A tryptophan sits at one end of the binding site, near the start of a helix rich in aromatic side chains. It belongs to the target, a phospholipid/glycerol acyltransferase domain-containing protein from Balneolaceae. Nothing here is measured: all structures and effects on binding are computed predictions.

Target sequence: MSQSNHTFIPANESKWFIALFDFYVRNLFHRRFKNILIDQEYQPSSGSRTIYFLNHTSWWDGLIPLLLNQKLFKQKARAMMEDKQMLEHRFFRKIGAFSVNLDHPRSAVKSLRYASRSMERPNSSLYIYPEGKIVPFSVGKPEFKRGLGWLAKECPACDLVPVGIYIQTARHDKPELFIRIGDPSTPDRSMDTKELSKLLEMDLQSVLISLRKKAHNDPDGFRSL

Starting minibinder, 63 residues: MDFPELDEDTRNAVRFMAKYSAAVGMSEDEFKDLLRRLFKYALEKNDDPDFRSALDIVERKLN

Computed backbone of the complex, before any changes:
């Protein structure tokens, strides 16, 4: 019936690819950005299971999970990746990406169930961009879908952590990358799925507002990554 | 640049890296040097005959 069922690409992690891309991403980011600046509240404990939910601003956002995991969190990271992008860049499965088609409900359910099963592993993490599309940071409010709320219900033992990404170009000849890793969200997970997703959207928005304010008012208060 | 002797995933990764390295102003010679270094790094972290073969292929092609 539908060809979308044949396009799901699961993760297939390779220690070699992860090392290869860890090295590459560090070098690429140091060439692109003047500074990579972190404001960090959350650090996973041993064995922690964490869902990181992030805003989109650029194609650079797709590489940030690897950078954060290898430098800070050290978990068994997986990330949702739009299926058309992943078909073009299938090697991302070797560093923990798996495909999702948010425009097709049955395919999206399959990807979300795969994500839920991934979180059953101790010391696991999932990086999700709830917006599903790149939204310019100047909009200031990421659009969320029901998927995040559904995952929060299906993974009650997982910490839910908003991560804000902000690229600033006004202060230097090269842009600066600001990242805020917020406190875990502590919602009532028995809430309606849509309401839960909206609450988590508000937590991410709060992190983004705090991030922009601190980047403007107190850039020296960040740690260099 | 193309490495027909490497597996499909590795070739796909090298094409991705070439594209985005060029986008940040990296010259072809700078990218070749980075490519050698990252394959060496990956082998050091995960010493394996397949990874040695991949490094050998890359070094042969880039010389």
């Amino acid at each position: 019936m539908s060809q979308s069922n044949h396009t799901f690409i699961p993760a297939n992690e390779s220690k070699w690819f992860i090392a290869l891309f860890d090295f590459y991403v560090r070098n690429l980011f140091h060439r692109r950005f003047k500074n990579i600046l972190i404001d960090q509240e959350y650090q996973p404990s041993s064995g922690s299971r964490t869902i990181y939910f992030l805003n989109h601003t650029s194609w650079w956002d797709g590489l940030i999970p690897l950078l954060l995991n290898q430098k800070l969190f050290k978990q068994k990271a997986r990330a949702m990746m739009e299926d058309k992008q992943m078909l073009e860049h299938r090697f991302f499965r070797k560093i923990g990406a798996f495909s999702v088609n948010l425009d097709h409900p049955r395919s999206a359910v399959k990807s979300l169930r795969y994500a839920s099963r991934s979180m059953e592993r101790p010391n696991s993490s999932l990086y999700i961009y709830p917006e599903g599309k790149i939204v310019p940071f100047s909009v200031g409010k990421p659009e969320f879908k029901r998927g995040l709320g559904w995952l929060a219900k299906e993974c009650p033992a997982c910490d839910l952590v908003p991560v804000g990404i902000y690229i600033q170009t006004a202060r230097h000849d090269k842009p600066e990358l600001f990242i805020r890793i917020g406190d875990p969200s502590t919602p009532d997970r028995s809430m309606d799925t849509k309401e839960l997703s909206k609450l988590l959207e508000m937590d991410l928005q709060s992190v983004l507002i705090s991030l922009r304010k601190k980047a403007h008012n107190d850039p020296d208060g960040f740690r260099s990554l | 640049m193309d490495f027909p002797e490497l597996d499909e995933d590795t070739r796909n990764a090298v094409r991705f890296m070439a594209k985005y390295s060029a986008a940040v102003g990296m010259s072809e010679d700078e990218f070749k040097d980075l490519l050698r270094r990252l394959f060496k790094y990956a082998l050091e972290k995960n010493d394996d005959p397949d990874f040695r073969s991949a490094l050998d292929i890359v070094e042969r092609k880039l010389n």

That tryptophan is the target's Trp16. The binder's second helix lies along it and along target Ala19, Leu20 and Phe23, while its first helix covers target Phe21, Tyr24 and Phe91. Each trial is compared with the baseline, the best design so far, which is initially the starting sequence.

Trial 1 puts R37V in the binder: likely a poorer binder than the baseline. On the second helix, arginine and valine both touch target Phe23, so the contacts do not explain the drop. Valine's lower helix propensity may contribute.

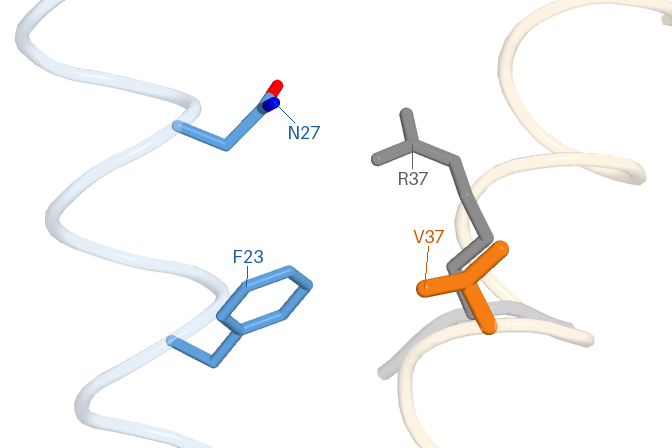
R37V beside target Phe23 and Asn27, with the old side chain gray, the new one orange and target residues blue. Each close-up shows one of several predicted models, with close polar atoms joined by dashes; only those that persist from model to model count as bonds in the text.

In trial 2, L34H with K45G is predicted to leave binding about level with the baseline. Both sit on the second helix. His34 keeps the leucine's contacts with target Phe23, Tyr24 and Asn27, while Gly45 gives up the lysine's contact with target Ala19. Their separate effects are unresolved, and neither is kept.

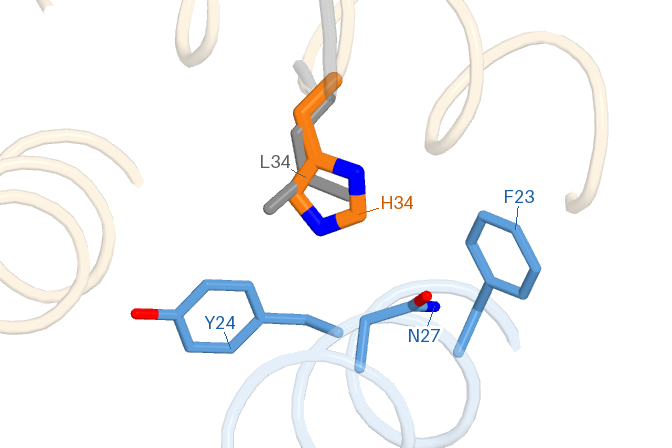
L34H with target Phe23, Tyr24 and Asn27.

In trial 3, the binder with F16M underperforms the baseline in the model. Phe16, on the binder's first helix, nestles among target Phe21, Leu63, His89, Phe91 and Phe92. Methionine reaches only Phe91, which suggests that this largely aromatic pocket needs a broad ring to fill it.

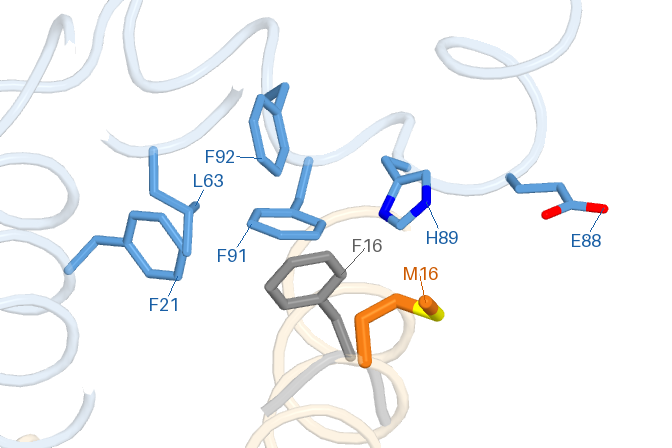
F16M with target Phe21, Leu63, His89, Phe91 and Phe92.

Trial 4 tries N12A; binding holds steady, per the model. Asn12, on the binder's first helix, hydrogen-bonds to the backbone of target Glu88, Arg90 and Phe91 and touches His89. Alanine retains only a nonpolar contact with Phe91. Those hydrogen bonds may barely repay the cost of displacing water. The baseline stays.

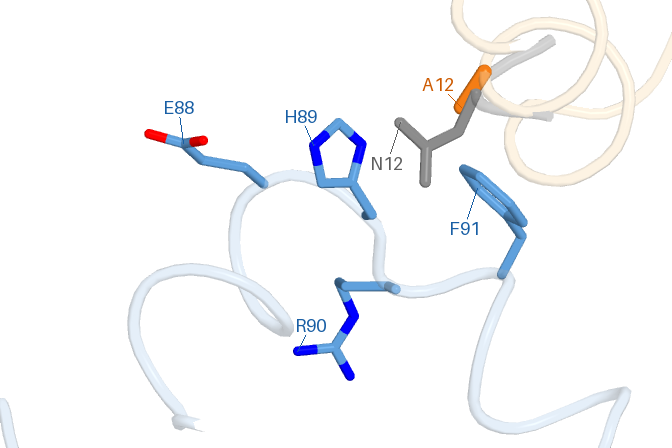
N12A with target Glu88, His89, Arg90 and Phe91.

The trial 5 variant, F39Y with F51T, should bind less tightly than the baseline. Both phenylalanines, on the binder's second and third helices respectively, rest against target Trp16. Tyr39 holds only target Leu20, and Thr51 makes no lasting contact. Uncovering the tryptophan is a plausible cost, though neither change can be blamed alone.

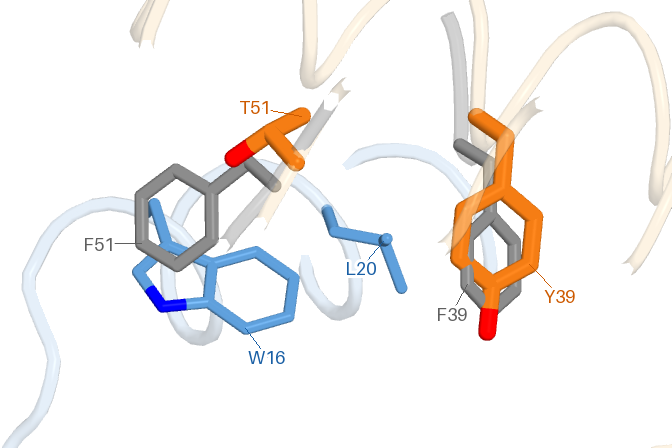
F39Y and F51T with target Trp16 and Leu20.

Trial 6 is the S21F variant. Predicted verdict: a greatly impaired binder. Ser21, on the binder's first helix, hydrogen-bonds with target Tyr24, whereas phenylalanine finds no stable partner. Binder Leu34 also loses touch with that tyrosine. The large ring probably cannot fit where a small polar side chain sits so close to the target.

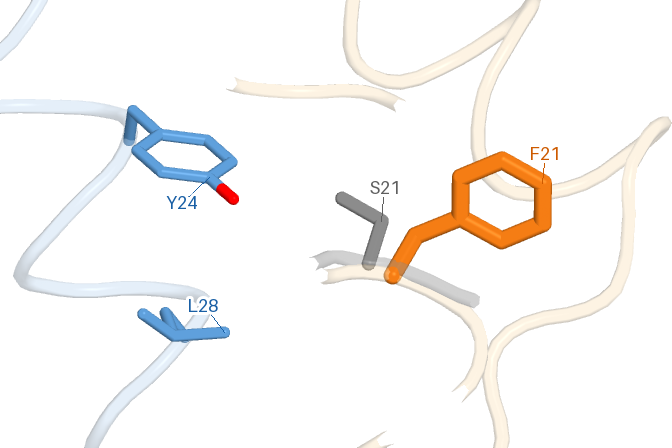
S21F with target Tyr24 and Leu28.

Trial 7 puts L38I in the binder: likely on par with the baseline. On the second helix, either isomer lies against target Leu20, Phe23 and Tyr24. Moving the branch in an equally large side chain appears to matter little, and leucine stays.

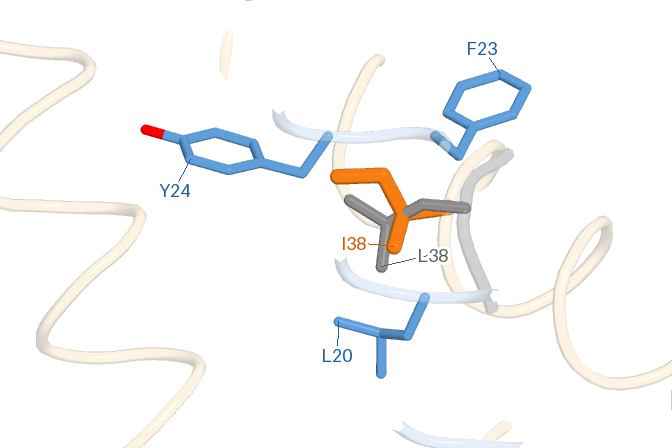
L38I with target Leu20, Phe23 and Tyr24.

In trial 8, A42G is predicted to leave the binder weaker than the baseline. Ala42, on the binder's second helix, tucks between target Trp16, Ala19 and Leu20, and glycine loses these contacts. Removing the methyl probably leaves a gap and may also loosen the helix.

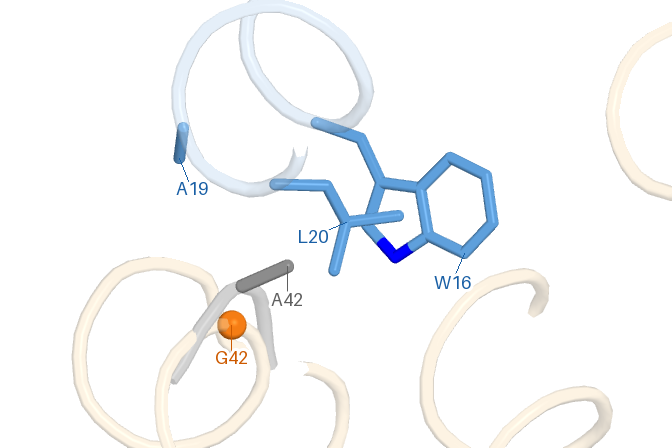
A42G with target Trp16, Ala19 and Leu20.

In trial 9, the binder with L38S outbinds the baseline in the model. Serine only grazes target Leu20, Phe23 and Tyr24, where leucine makes full contact. Binder Met26 gains target Leu28, but the contacts offer no clear explanation. A smaller side chain may let the helix settle more comfortably. L38S is carried forward.

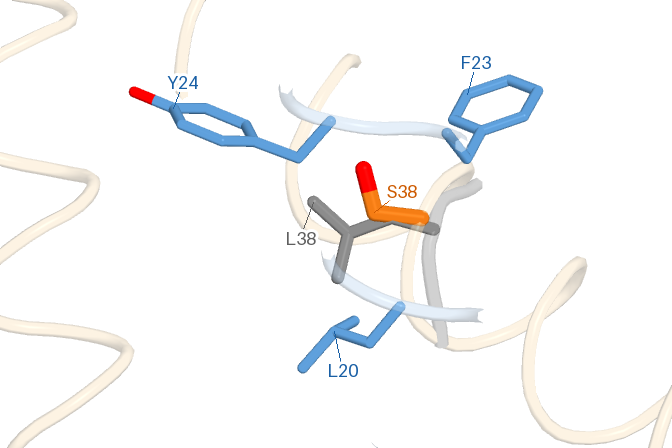
L38S with target Leu20, Phe23 and Tyr24.

Trial 10 tries L34H alone on the new baseline; predicted binding drops. Histidine again keeps target Phe23, Tyr24 and Asn27, while binder Met26 loses target Leu28. A polar ring may suit this patch less well than leucine, but any penalty depends on context, since the same change with Gly45 and Leu38 comes out level in trial 2.

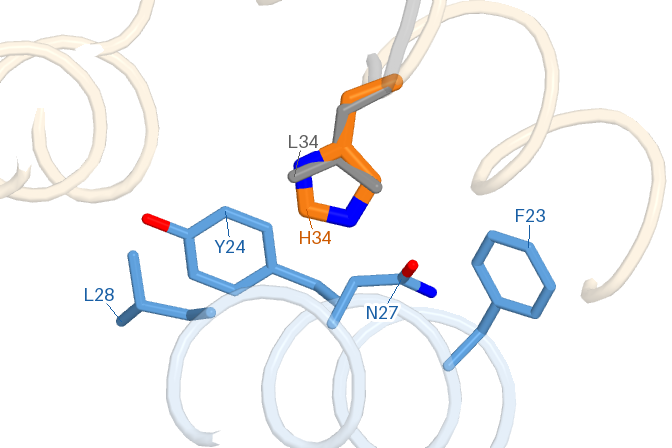
L34H with target Phe23, Tyr24, Asn27 and Leu28.

The S38T variant of trial 11 should bind about as well as the baseline. Threonine restores contact with target Leu20 and Phe23, and binder Tyr41 gains a hydrogen bond to target Asp22, without evident benefit. Position 38 seems to favor small polar residues over leucine or isoleucine. Serine stays.

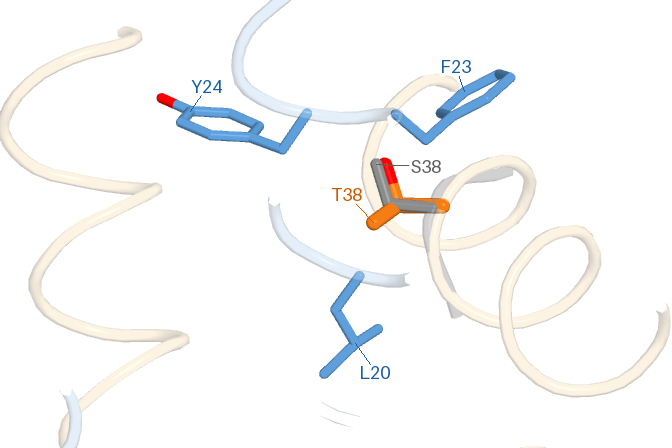
S38T with target Leu20, Phe23 and Tyr24.

Trial 12 combines N12G and F51A. Predicted verdict: an improved binder. Gly12 sheds the asparagine's hydrogen bonds and merely brushes target Phe91, while Ala51 still meets target Trp16. Nearby, binder Asp9 trades target Phe17 for Phe91 and Lys94, and binder Ala13 picks up Phe17. Less bulk may allow a better fit, but the credit cannot be divided. Both changes join the baseline.

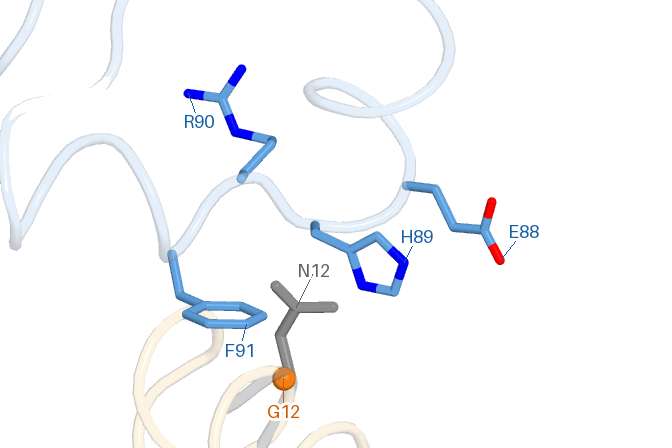
N12G with target Glu88, His89, Arg90 and Phe91.

Trial 13 puts Y20Q and A54F in the binder: likely on par with the baseline. On the first helix, Gln20 keeps the tyrosine's contact with target Leu28 but loses Trp59. On the third, Phe54 touches target Trp16 as alanine does. The changes may each be mild or may cancel, and neither is kept.

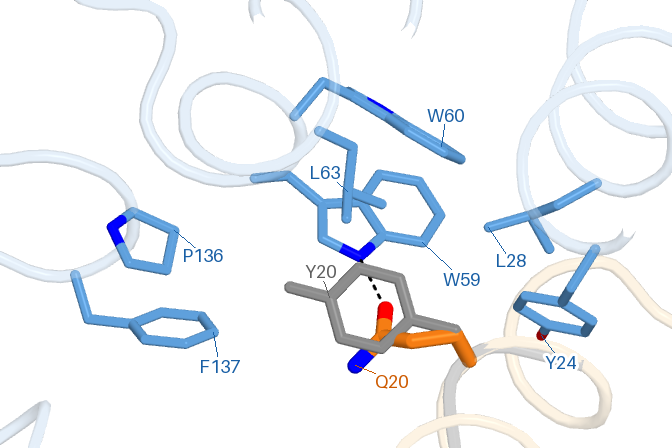
Y20Q with target Tyr24, Leu28, Trp59, Trp60 and Leu63.

In trial 14, Y20M with N46T is predicted to leave binding essentially unchanged. Met20 preserves contact with target Leu28 and Trp59. In a binder loop, Thr46 stays against target Lys15 and Trp16 but lacks the asparagine's hydrogen bond to the Lys15 backbone. That bond looks dispensable in this pairing. The baseline stands.

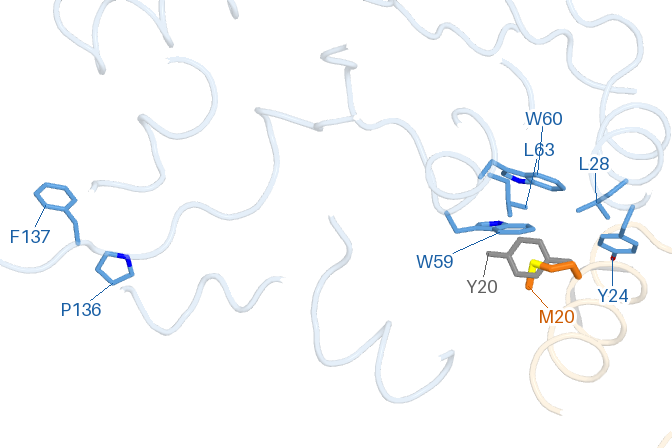
Y20M with target Tyr24, Leu28, Trp59, Trp60 and Leu63.

In trial 15, the binder with M17A and A23V matches the baseline in the model. Both lie on the first helix. Ala17 loses the methionine's reach to target Leu20 and Phe21 but still touches Tyr24 and keeps the backbone hydrogen bond to it, which may be the part that matters. Binder position 23 makes no lasting contact either way. The pair is not adopted.

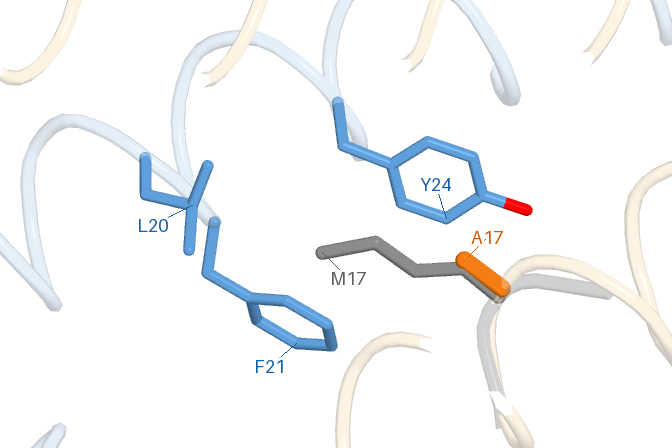
M17A with target Leu20, Phe21 and Tyr24.

Trial 16 tries Y20F with V24A, both on the first helix; modelled binding holds steady. Phe20 keeps target Leu28 and Trp59 and adds Trp60 and Leu63. Ala24 retains target Arg32 but lets go of Leu28, Arg31 and Trp60. Gains and losses may offset each other, and the baseline is retained.

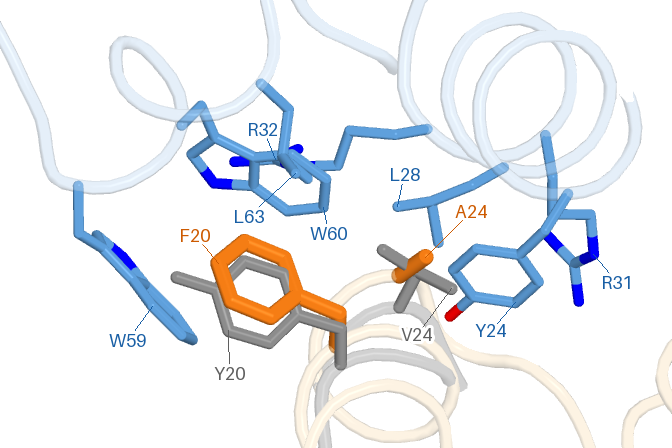
Y20F and V24A with target Leu28, Arg31, Arg32, Trp59, Trp60 and Leu63.

The best design is that of trial 12, carrying N12G, L38S and F51A. It is predicted to bind far better than the start, and its interface is modelled with confidence.

Final sequence: MDFPELDEDTRGAVRFMAKYSAAVGMSEDEFKDLLRRSFKYALEKNDDPDARSALDIVERKLN

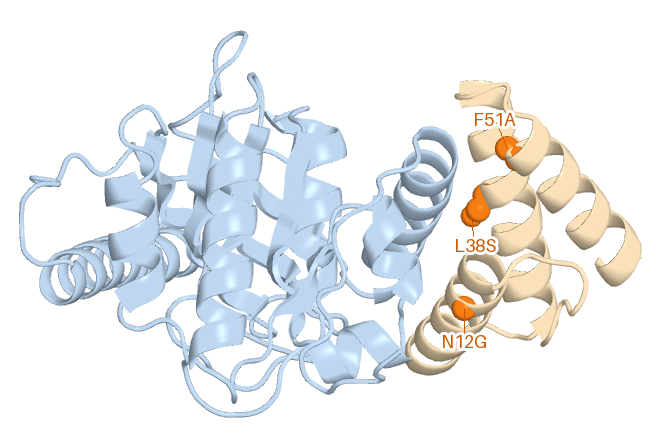
The whole final complex, with the target pale blue, the binder pale orange and side chains that differ from the start as orange spheres.

The predictions favor a binder that fits closely against this aromatic surface, with bulk only in selected places. On the first helix, that means an aromatic Phe16 in the pocket around target Phe21 and Phe91, and a small Ser21 hydrogen-bonding to target Tyr24. On the second, they favor Leu34 and Arg37 beside target Phe23, and the methyl of Ala42 between target Trp16, Ala19 and Leu20. Nonpolar contact with target Trp16 from binder positions 39 and 51 also looks useful, although the evidence comes from paired changes. The salt bridge from binder Glu30 to target Arg31 persists but is untested.

Smaller side chains are favored at binder position 38, as serine or threonine, and jointly at 12 and 51, as glycine and alanine. Positions 17, 20 and 24 appear tolerant in the pairs tried. The predictions argue against a bulky ring at binder position 21 above all, and also against methionine at 16, valine at 37, glycine at 42, Tyr39 combined with Thr51, and His34 alongside Ser38.